# Substitutions in a nanobody against a mangrove receptor-like protein

The target was receptor-like protein 12 isoform X1 from the mangrove Rhizophora mucronata, and the sequence used may cover just one domain.

Target sequence: MEVLDLYWNNFQNNILLSLGEITSLRSLNLSSNNFKGSFPVEELKALEHLETLDVSSNDFSDPPKVQDFKSWKNLIILNLEGNVFNNNILPFVSTLTSLKTLNLGWNNLGASVSAIGIVIL

Starting nanobody (VHH): QVQLVESGGGSVQAGGSLRLSCAASGNTSNILIMGWFRQAPGKEREGVAALLVGSGITYYADSVKGRFTVSLDNAKNTVYLQMNSLKPEDTALYYCAALVLVTDPETGDDDVEDYWGQGTQVTVSA

In silico complex, binder last:
Amino acid sequence: MEVLDLYWNNFQNNILLSLGEITSLRSLNLSSNNFKGSFPVEELKALEHLETLDVSSNDFSDPPKVQDFKSWKNLIILNLEGNVFNNNILPFVSTLTSLKTLNLGWNNLGASVSAIGIVIL
Amino acid sequence: QVQLVESGGGSVQAGGSLRLSCAASGNTSNILIMGWFRQAPGKEREGVAALLVGSGITYYADSVKGRFTVSLDNAKNTVYLQMNSLKPEDTALYYCAALVLVTDPETGDDDVEDYWGQGTQVTVSA
């Protein structure tokens, strides 16, 4: 299974570890669910082939704790739109050196970062 | 701490070009984003273009896409804004900004702080 689309459901964080077991995934869409808390690096880091991740329109608020995140070397598209992240997400997204598209719109970023988030859209 | 110094502003006729520069100095290893903002008289400051330092992703306001290009010289810690096909509506005070990772030495907690230049005026005549 390389593509899994779970758009517009009522899933919560308890499924994230099980999704992390599908290591063949290249595209994962979790948009418009009830996820919350920390961005799910620990649950999903085994998805080493991931190219696209959409977690938009959830209630994520906290960055993952990363010191030397080396997974997701193929991640090209990351959509974080419509969550409740603040500026603390920026150190994590800066570790994603293959990223070509990042959407941070409609979050709780600071005024200067909010302007950048608009530009990203 | 980080200091930002802009240069390259000035006056130009519509259709002309300008190149802004912003040199960063000080504790520059923790800069996450460098970008350009502008403020026209009586208006709120708005984002123009930005660059994520790690990935090199660039972002543009819709009003400047295709006309402006942001770039970074990592060796000089300098971000540039190439402004082509300038319009009178681009007239504003242009600011360089940097978003910097700051770690509290007592708690180890990370935060992001913004640093701003003094601004450089761009005036585009009809």
């Amino acid at each position: 299974m390389e593509v899994l689309d779970l758009y517009w459901n009522n899933f919560q964080n308890n499924i994230l570890l099980s999704l992390g077991e599908i290591t063949s995934l290249r595209s994962l869409n979790l948009s418009s669910n009830n996820f919350k808390g920390s961005f799910p690096v620990e649950e999903l880091k085994a998805l080493e082939h991931l190219e696209t991740l959409d977690v938009s329109s959830n209630d994520f608020s906290d960055p993952p704790k990363v010191q030397d995140f080396k997974s997701w070397k193929n991640l090209i598209i990351l959509n974080l739109e419509g969550n409740v992240f603040n500026n603390n997400i920026l150190p994590f997204v800066s570790t994603l050196t293959s990223l070509k598209t990042l959407n941070l719109g409609w979050n709780n970023l600071g005024a200067s970062v909010s302007a950048i988030g608009i530009v990203i859209l | 701490q980080v200091q930002l110094v802009e240069s390259g502003g000035g006056s130009v006729q519509a259709g002309g070009s300008l190149r802004l520069s912003c040199a960063a100095s000080g504790n520059t290893s923790n800069i996450l984003i460098m970008g350009w903002f502008r403020q026209a008289p009586g208006k709120e400051r708005e984002g123009v273009a930005a660059l994520l330092v790690g990935s090199g992703i660039t972002y543009y306001a819709d009003s400047v896409k295709g006309r402006f290009t942001v770039s970074l010289d990592n060796a000089k810690n300098t971000v540039y804004l190439q402004m082509n096909s300038l319009k009178p509506e681009d007239t504003a005070l242009y600011y360089c900004a940097a978003l910097v990772l700051v770690t509290d030495p007592e708690t180890g907690d990370d935060d992001v702080e913004d640093y701003w230049g003094q601004g450089t005026q761009v005036t585009v005549s009809a």

The site lay between target residues N87 and I120, across helices, loops and a short stretch of strand. It mixed nonpolar residues such as L90, P91, V113 and I116 with polar ones such as N87, S94 and S112. The starting nanobody met it with all three binding loops (CDR1, CDR2 and CDR3) and with framework residue F37. Numbering is sequential along each chain and follows no antibody scheme.

All structures, and all verdicts on whether binding rose, fell or held steady, came from computation rather than measurement. Each trial applied substitutions to the incumbent, the best design up to that point.

## Trial 1: L32->I + A97->W

With L32->I in CDR1 and A97->W in CDR3, the nanobody was predicted to bind far more tightly. A97 had made no consistent contact, whereas tryptophan reached target S112, V113 and I116. Binder I32 kept the leucine's contacts with target L90 and P91 and added S94. Elsewhere, binder S55 met target L99, and binder I33 left target L90.

A large ring covering nonpolar surface was a plausible source of the gain, though this trial did not separate the substitutions. Both were carried forward.

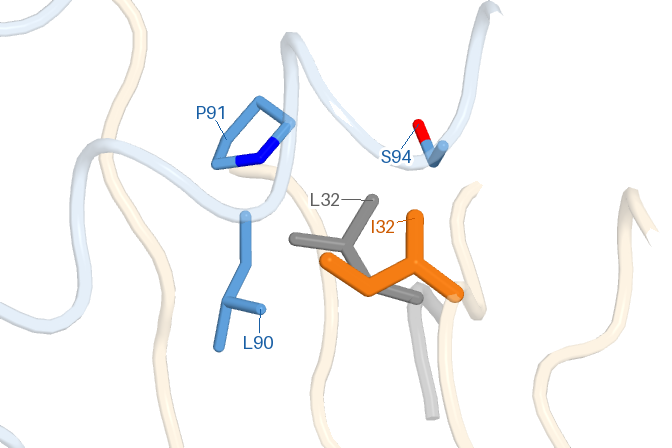
L32->I beside target L90, P91 and S94, with the old side chain gray, the new one orange and target residues blue. Here and below, any dashes link polar atoms that lie close in one sampled model; the text counts only contacts that most of the models share.

## Trial 2: L52->V + V112->T

Pairing L52->V in CDR2 with V112->T in CDR3 weakened predicted binding. Binder position 52 exchanged glancing contacts with target V93 and L102 for contact with S94. Binder T112 formed a hydrogen bond to target N87 but lost the valine's contact with target P91. Binder I33 regained target L90, while binder S55 and I57 lost target L99 and K100, respectively. The new hydrogen bond may not have repaid the lost packing, and the incumbent stayed.

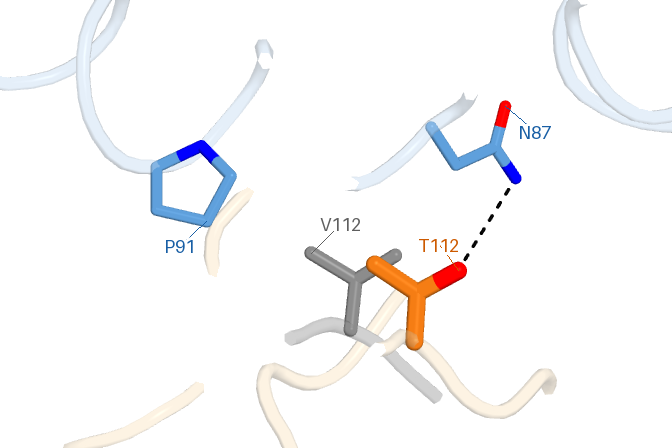
V112->T with target N87 and P91.

## Trial 3: L101->Y + D114->E

The CDR3 pair L101->Y + D114->E left predicted binding about the same. Tyrosine lay against target P91 as leucine had, and glutamate kept the aspartate's hydrogen bond to target S112. Neither larger side chain found a new partner, and the pair was not adopted.

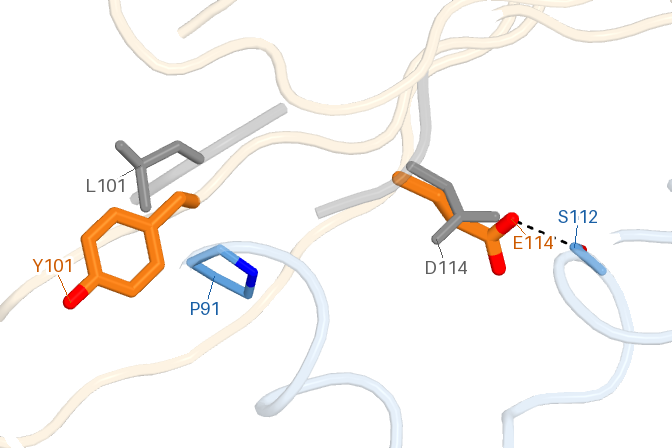
L101->Y + D114->E with target P91 and S112.

## Trial 4: Y59->L + D110->S

A design carrying Y59->L in CDR2 and D110->S in CDR3 was predicted to bind about as tightly as the incumbent. The tyrosine had covered target I116, G117, I118 and I120, while leucine met I118 and L121. Binder position 110 stayed peripheral, grazing target N88 and now Q67 as well. Binder V112 gained a backbone hydrogen bond to target N88, and binder S55 lost target L99. Gains and losses may have balanced, and neither substitution was kept.

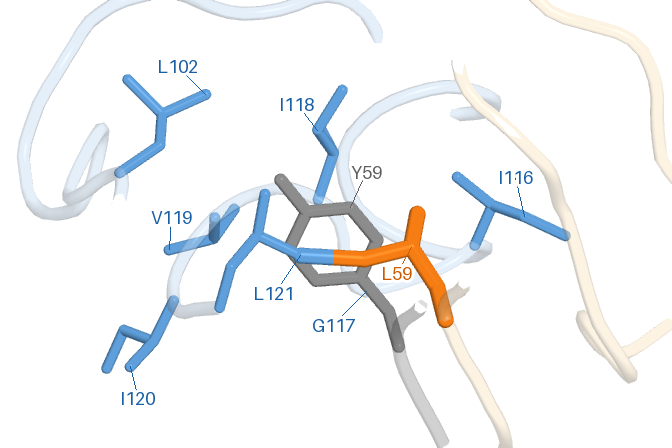
Y59->L with target L102 and the stretch from I116 to L121.

## Trial 5: D114->E

With D114->E alone in CDR3, the nanobody was predicted to bind more tightly and became the incumbent. Both acids formed a hydrogen bond to target S112, so the contacts did not explain the gain, although glutamate's extra methylene may have allowed better geometry. Since the same substitution had brought no gain alongside L101->Y, that tyrosine had probably offset it.

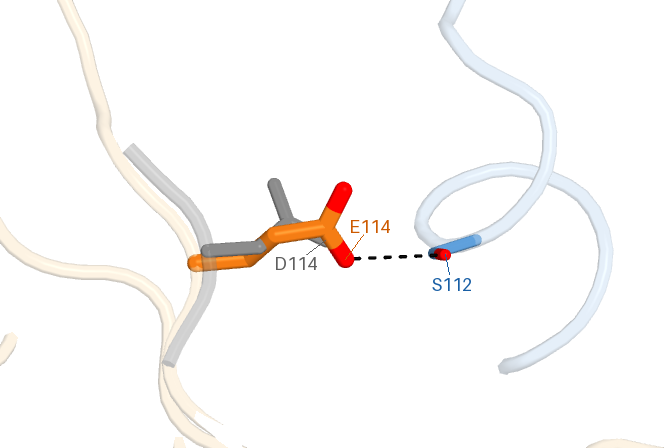
D114->E beside target S112.

## Trial 6: L52->F + Y59->F

Introducing L52->F + Y59->F into CDR2 made little difference to predicted binding. Binder L52 had only brushed target V93 and L102, but phenylalanine settled against both, along with L90, S94 and I118. Binder F59 stayed on the target's G117 to I120 loop without the tyrosine's hydrogen bond to the I118 backbone. Binder L99 also lost target L90. The broader contact brought no net benefit, so the incumbent remained.

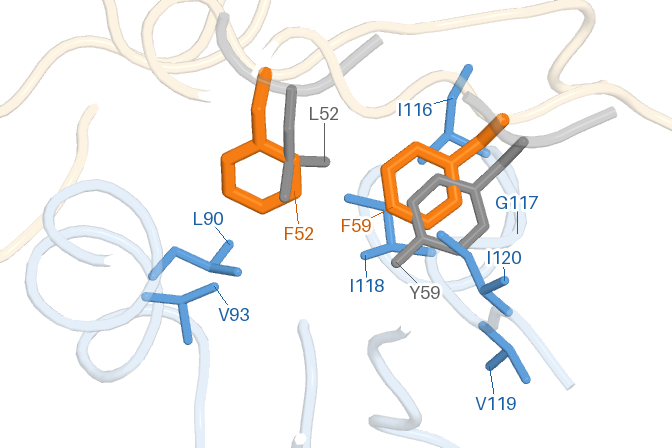
L52->F + Y59->F with target L90, V93 and I116 through I120.

## Trial 7: L99->R + D110->G

After L99->R + D110->G in CDR3, the nanobody was predicted to bind far more weakly. In the incumbent, binder L99 rested against target L90 and V113, and binder D110 against target P91. The variant could not be placed reliably on the target, leaving no new contacts to interpret. Arginine may have put a charge into a nonpolar patch, and glycine may have loosened the loop. Both were discarded.

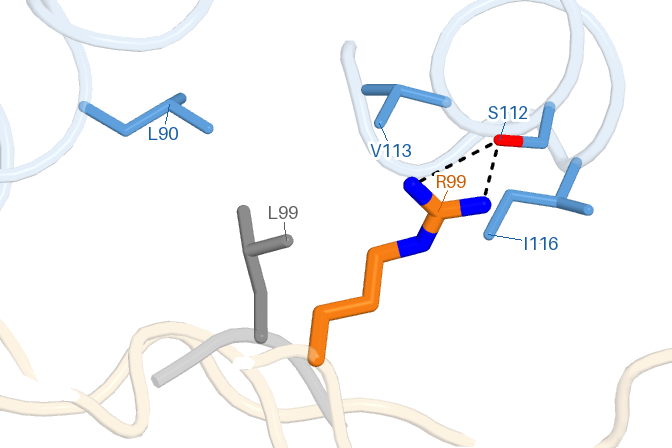
L99->R with target L90, S112, V113 and I116.

## Trial 8: W97->A + V112->T

Combining W97->A and V112->T in CDR3 caused a large drop in predicted binding. Alanine gave up the tryptophan's hold on target S112, V113 and I116. Threonine kept target N87 but again lost P91, and binder L99 lost target L90. Both substitutions removed nonpolar contact, so either could have contributed, and neither was carried forward.

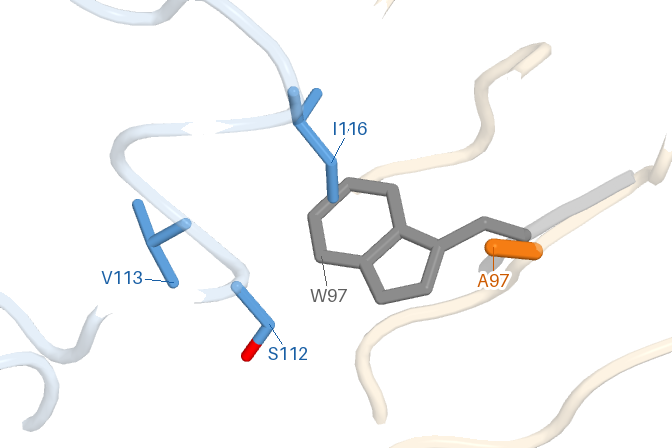
W97->A with target S112, V113 and I116.

## Trial 9: Y59->F

On its own, Y59->F in CDR2 left predicted binding essentially unchanged. The ring still lay against target G117 and I118, but lost its contact with I120 and its hydrogen bond to the I118 backbone. The hydroxyl therefore seemed dispensable, perhaps because water could satisfy that backbone equally well. Read alongside trial 6, this suggested that L52->F was roughly neutral too. The incumbent kept its tyrosine.

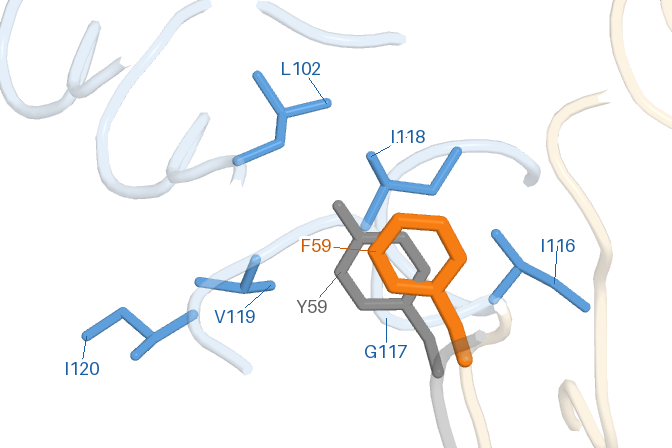
Y59->F with target L102 and I116 through I120.

## Trial 10: L52->S + G108->L

The variant with L52->S in CDR2 and G108->L in CDR3 was predicted to bind more weakly and was set aside. Serine lost the leucine's light touch on target V93 and L102. Binder L108 merely preserved the glycine's backbone hydrogen bond to target Q67. Binder D111 gained target N88, while binder Y59 lost target I120. The cost may have come from a less hydrophobic position 52 or from losing glycine's backbone freedom.

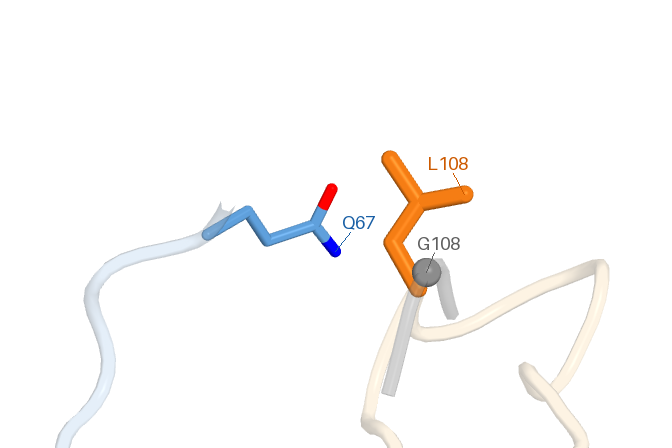
G108->L beside target Q67.

## Trial 11: V112->T + E114->S

With V112->T + E114->S in CDR3, predicted binding became far weaker. Threonine once more lost target P91, here forming a hydrogen bond to target N87. The short serine only skimmed target S112, where glutamate had made a hydrogen bond. Binder I32 and L99 also lost target S94 and L90, respectively, suggesting that the disturbance spread beyond the substituted positions. The incumbent stood.

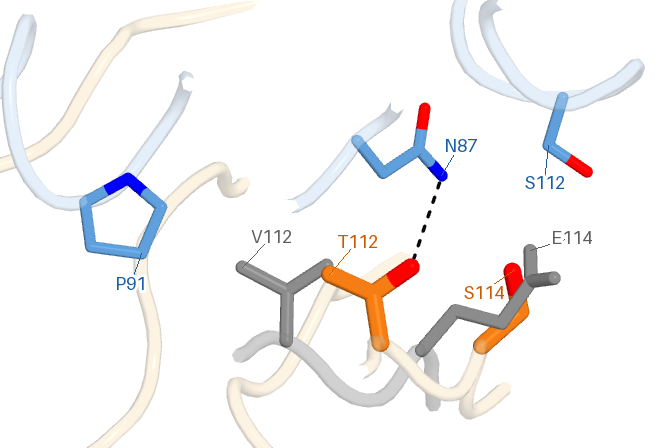
V112->T + E114->S with target N87, P91 and S112.

## Trial 12: W97->A

Made alone, the CDR3 reversion W97->A gave a nanobody predicted to bind far more weakly. Contacts from this position to target S112, V113 and I116 disappeared. Binder F37 lost target S112 and binder L99 lost target L90, although binder L52 picked up target S94. This isolated the tryptophan as a major contributor, probably both covering the target and supporting neighboring side chains. It was retained.

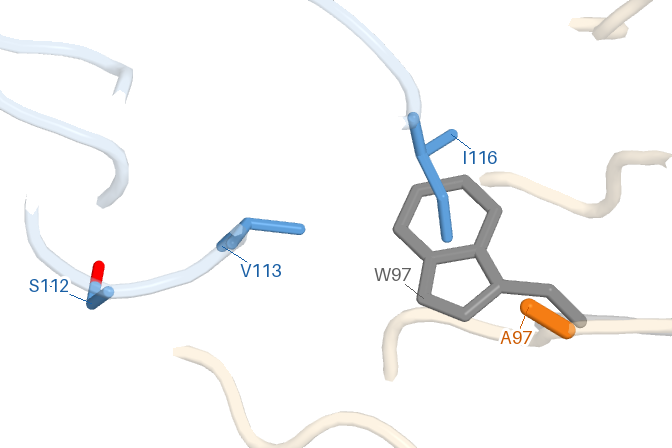
W97->A beside target S112, V113 and I116.

## Trial 13: L99->I + L101->A

The CDR3 substitutions L99->I + L101->A produced a design predicted to bind more tightly, and both entered the incumbent. Binder I99 touched target L90 and V113 more lightly than leucine had, while binder A101 still reached target P91, so the contacts offered no clear explanation. Relief of crowding was one possibility, consistent with the apparent cost of tyrosine at binder position 101, but neither substitution was tested alone.

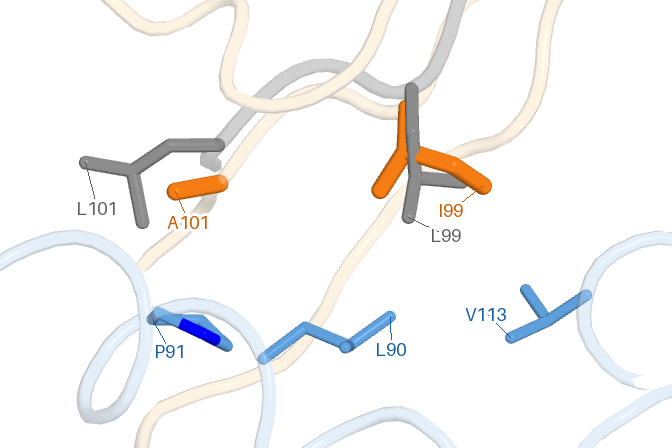
L99->I + L101->A with target L90, P91 and V113.

## Trial 14: A50->R + T58->Y

Placing A50->R + T58->Y in CDR2 lowered predicted binding. Arginine kept the alanine's contact with target I116, added I118 and formed hydrogen bonds to the backbone of I116 and G117. Binder position 58 made no lasting contact before or after. Meanwhile, binder F37 lost target A115 and binder Y59 lost target I118, so the bulky arginine may have made its contacts at its neighbors' expense. The pair was dropped.

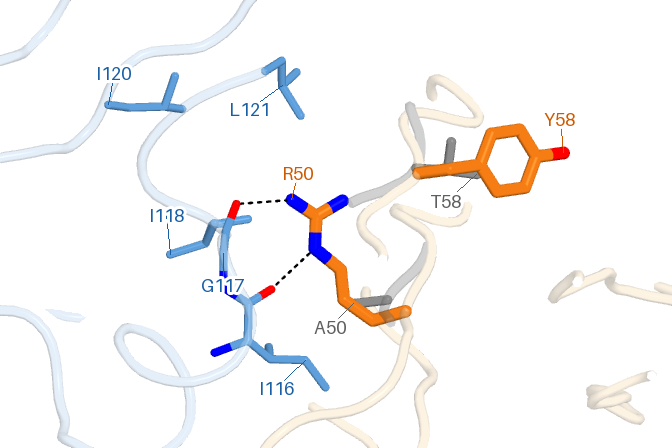
A50->R + T58->Y with target I116, G117, I118, I120 and L121.

## Trial 15: I33->V + L52->F

With I33->V in CDR1 and L52->F in CDR2, predicted binding held roughly steady. Valine lost the isoleucine's contact with target L90 and only grazed I118. Phenylalanine replaced the leucine's faint contacts with fuller ones across target L90, V93, L102 and I118, and binder Y59 gained a hydrogen bond to the backbone of target L102. Again, the extra contact did not yield a better design, and the incumbent stayed.

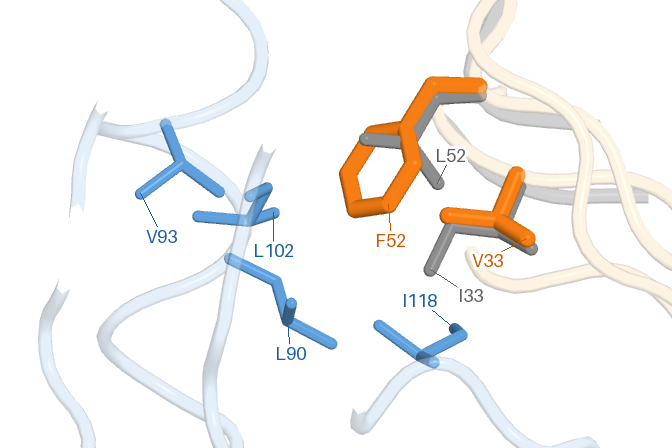
I33->V + L52->F with target L90, V93, L102 and I118.

## Trial 16: A50->F + I57->Q

The CDR2 variant A50->F + I57->Q was predicted to bind far more weakly and was not kept. Despite its size, phenylalanine met only target I116, as alanine had. Glutamine kept the isoleucine's contact with target K100 but exchanged target L99 for I120. Crowding at binder position 50 would fit both this result and the arginine trial, although making position 57 polar could also have mattered.

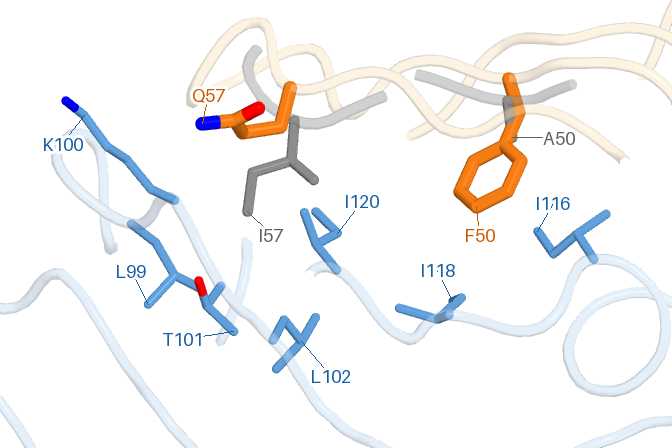
A50->F + I57->Q with target L99 through L102, I116, I118 and I120.

## Trial 17: S55->R

The single CDR2 substitution S55->R weakened predicted binding. Serine had nestled against target T97 and L99. Arginine instead lay against target S94 and formed hydrogen bonds to the backbone of S94 and L96. Those bonds may not have covered the cost of immobilizing a long, charged side chain and stripping away its water. The serine stayed.

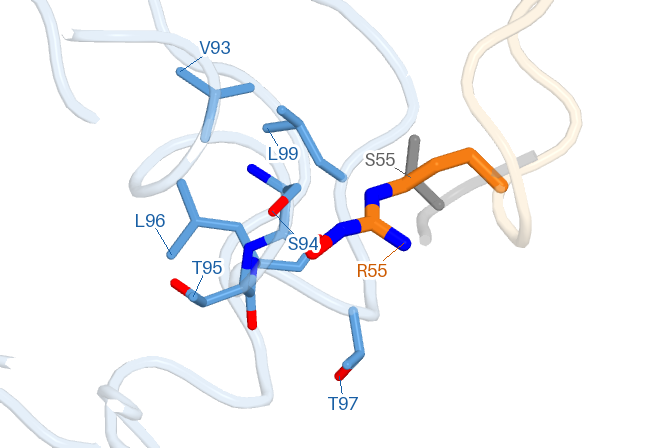
S55->R with target V93 through T97 and L99.

## The final design: L32->I + A97->W + L99->I + L101->A + D114->E

The best design overall came from trial 13 and included the substitutions kept in trials 1 and 5. It was predicted to bind far more tightly than the starting nanobody, with a confidently modelled interface.

Final sequence: QVQLVESGGGSVQAGGSLRLSCAASGNTSNIIIMGWFRQAPGKEREGVAALLVGSGITYYADSVKGRFTVSLDNAKNTVYLQMNSLKPEDTALYYCWAIVAVTDPETGDDDVEEYWGQGTQVTVSA

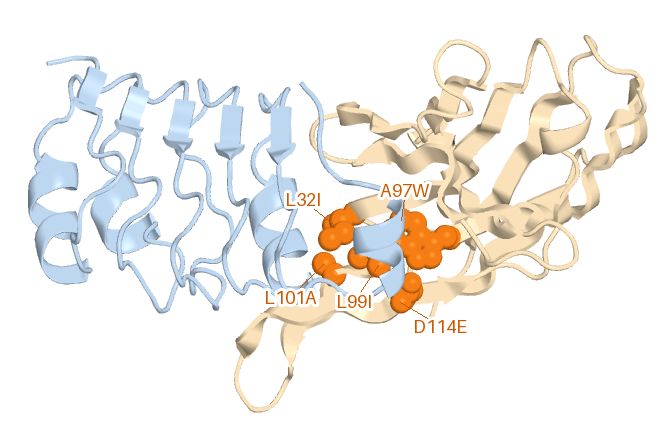
The final complex, with the target pale blue, the binder pale orange and side chains that differ from the start shown as orange spheres.

## What this target wants from a binder

The predictions most clearly favored a large aromatic, tryptophan, at binder position 97, covering target S112, V113 and I116 alongside framework F37. They also favored glutamate over aspartate at binder position 114 for the hydrogen bond to target S112.

Around target L90 and P91, the favored design used modest nonpolar side chains: binder I32, I33, I99, A101 and V112. In CDR2, it kept small residues at positions 50 and 55 and a nonpolar I57 against target L99 and K100. Binder positions 52 and 59 appeared to accept other sizable hydrophobic residues without benefit.

The predictions argued directly against alanine at binder position 97 and arginine at 55. They also disfavored designs with arginine at 99, threonine at 112, serine at 114, glutamine at 57, a smaller residue at 52 or a bulky one at 50, though these appeared only in paired substitutions. Overall, they favored preserving the close nonpolar fit over adding hydrogen bonds that disturbed it.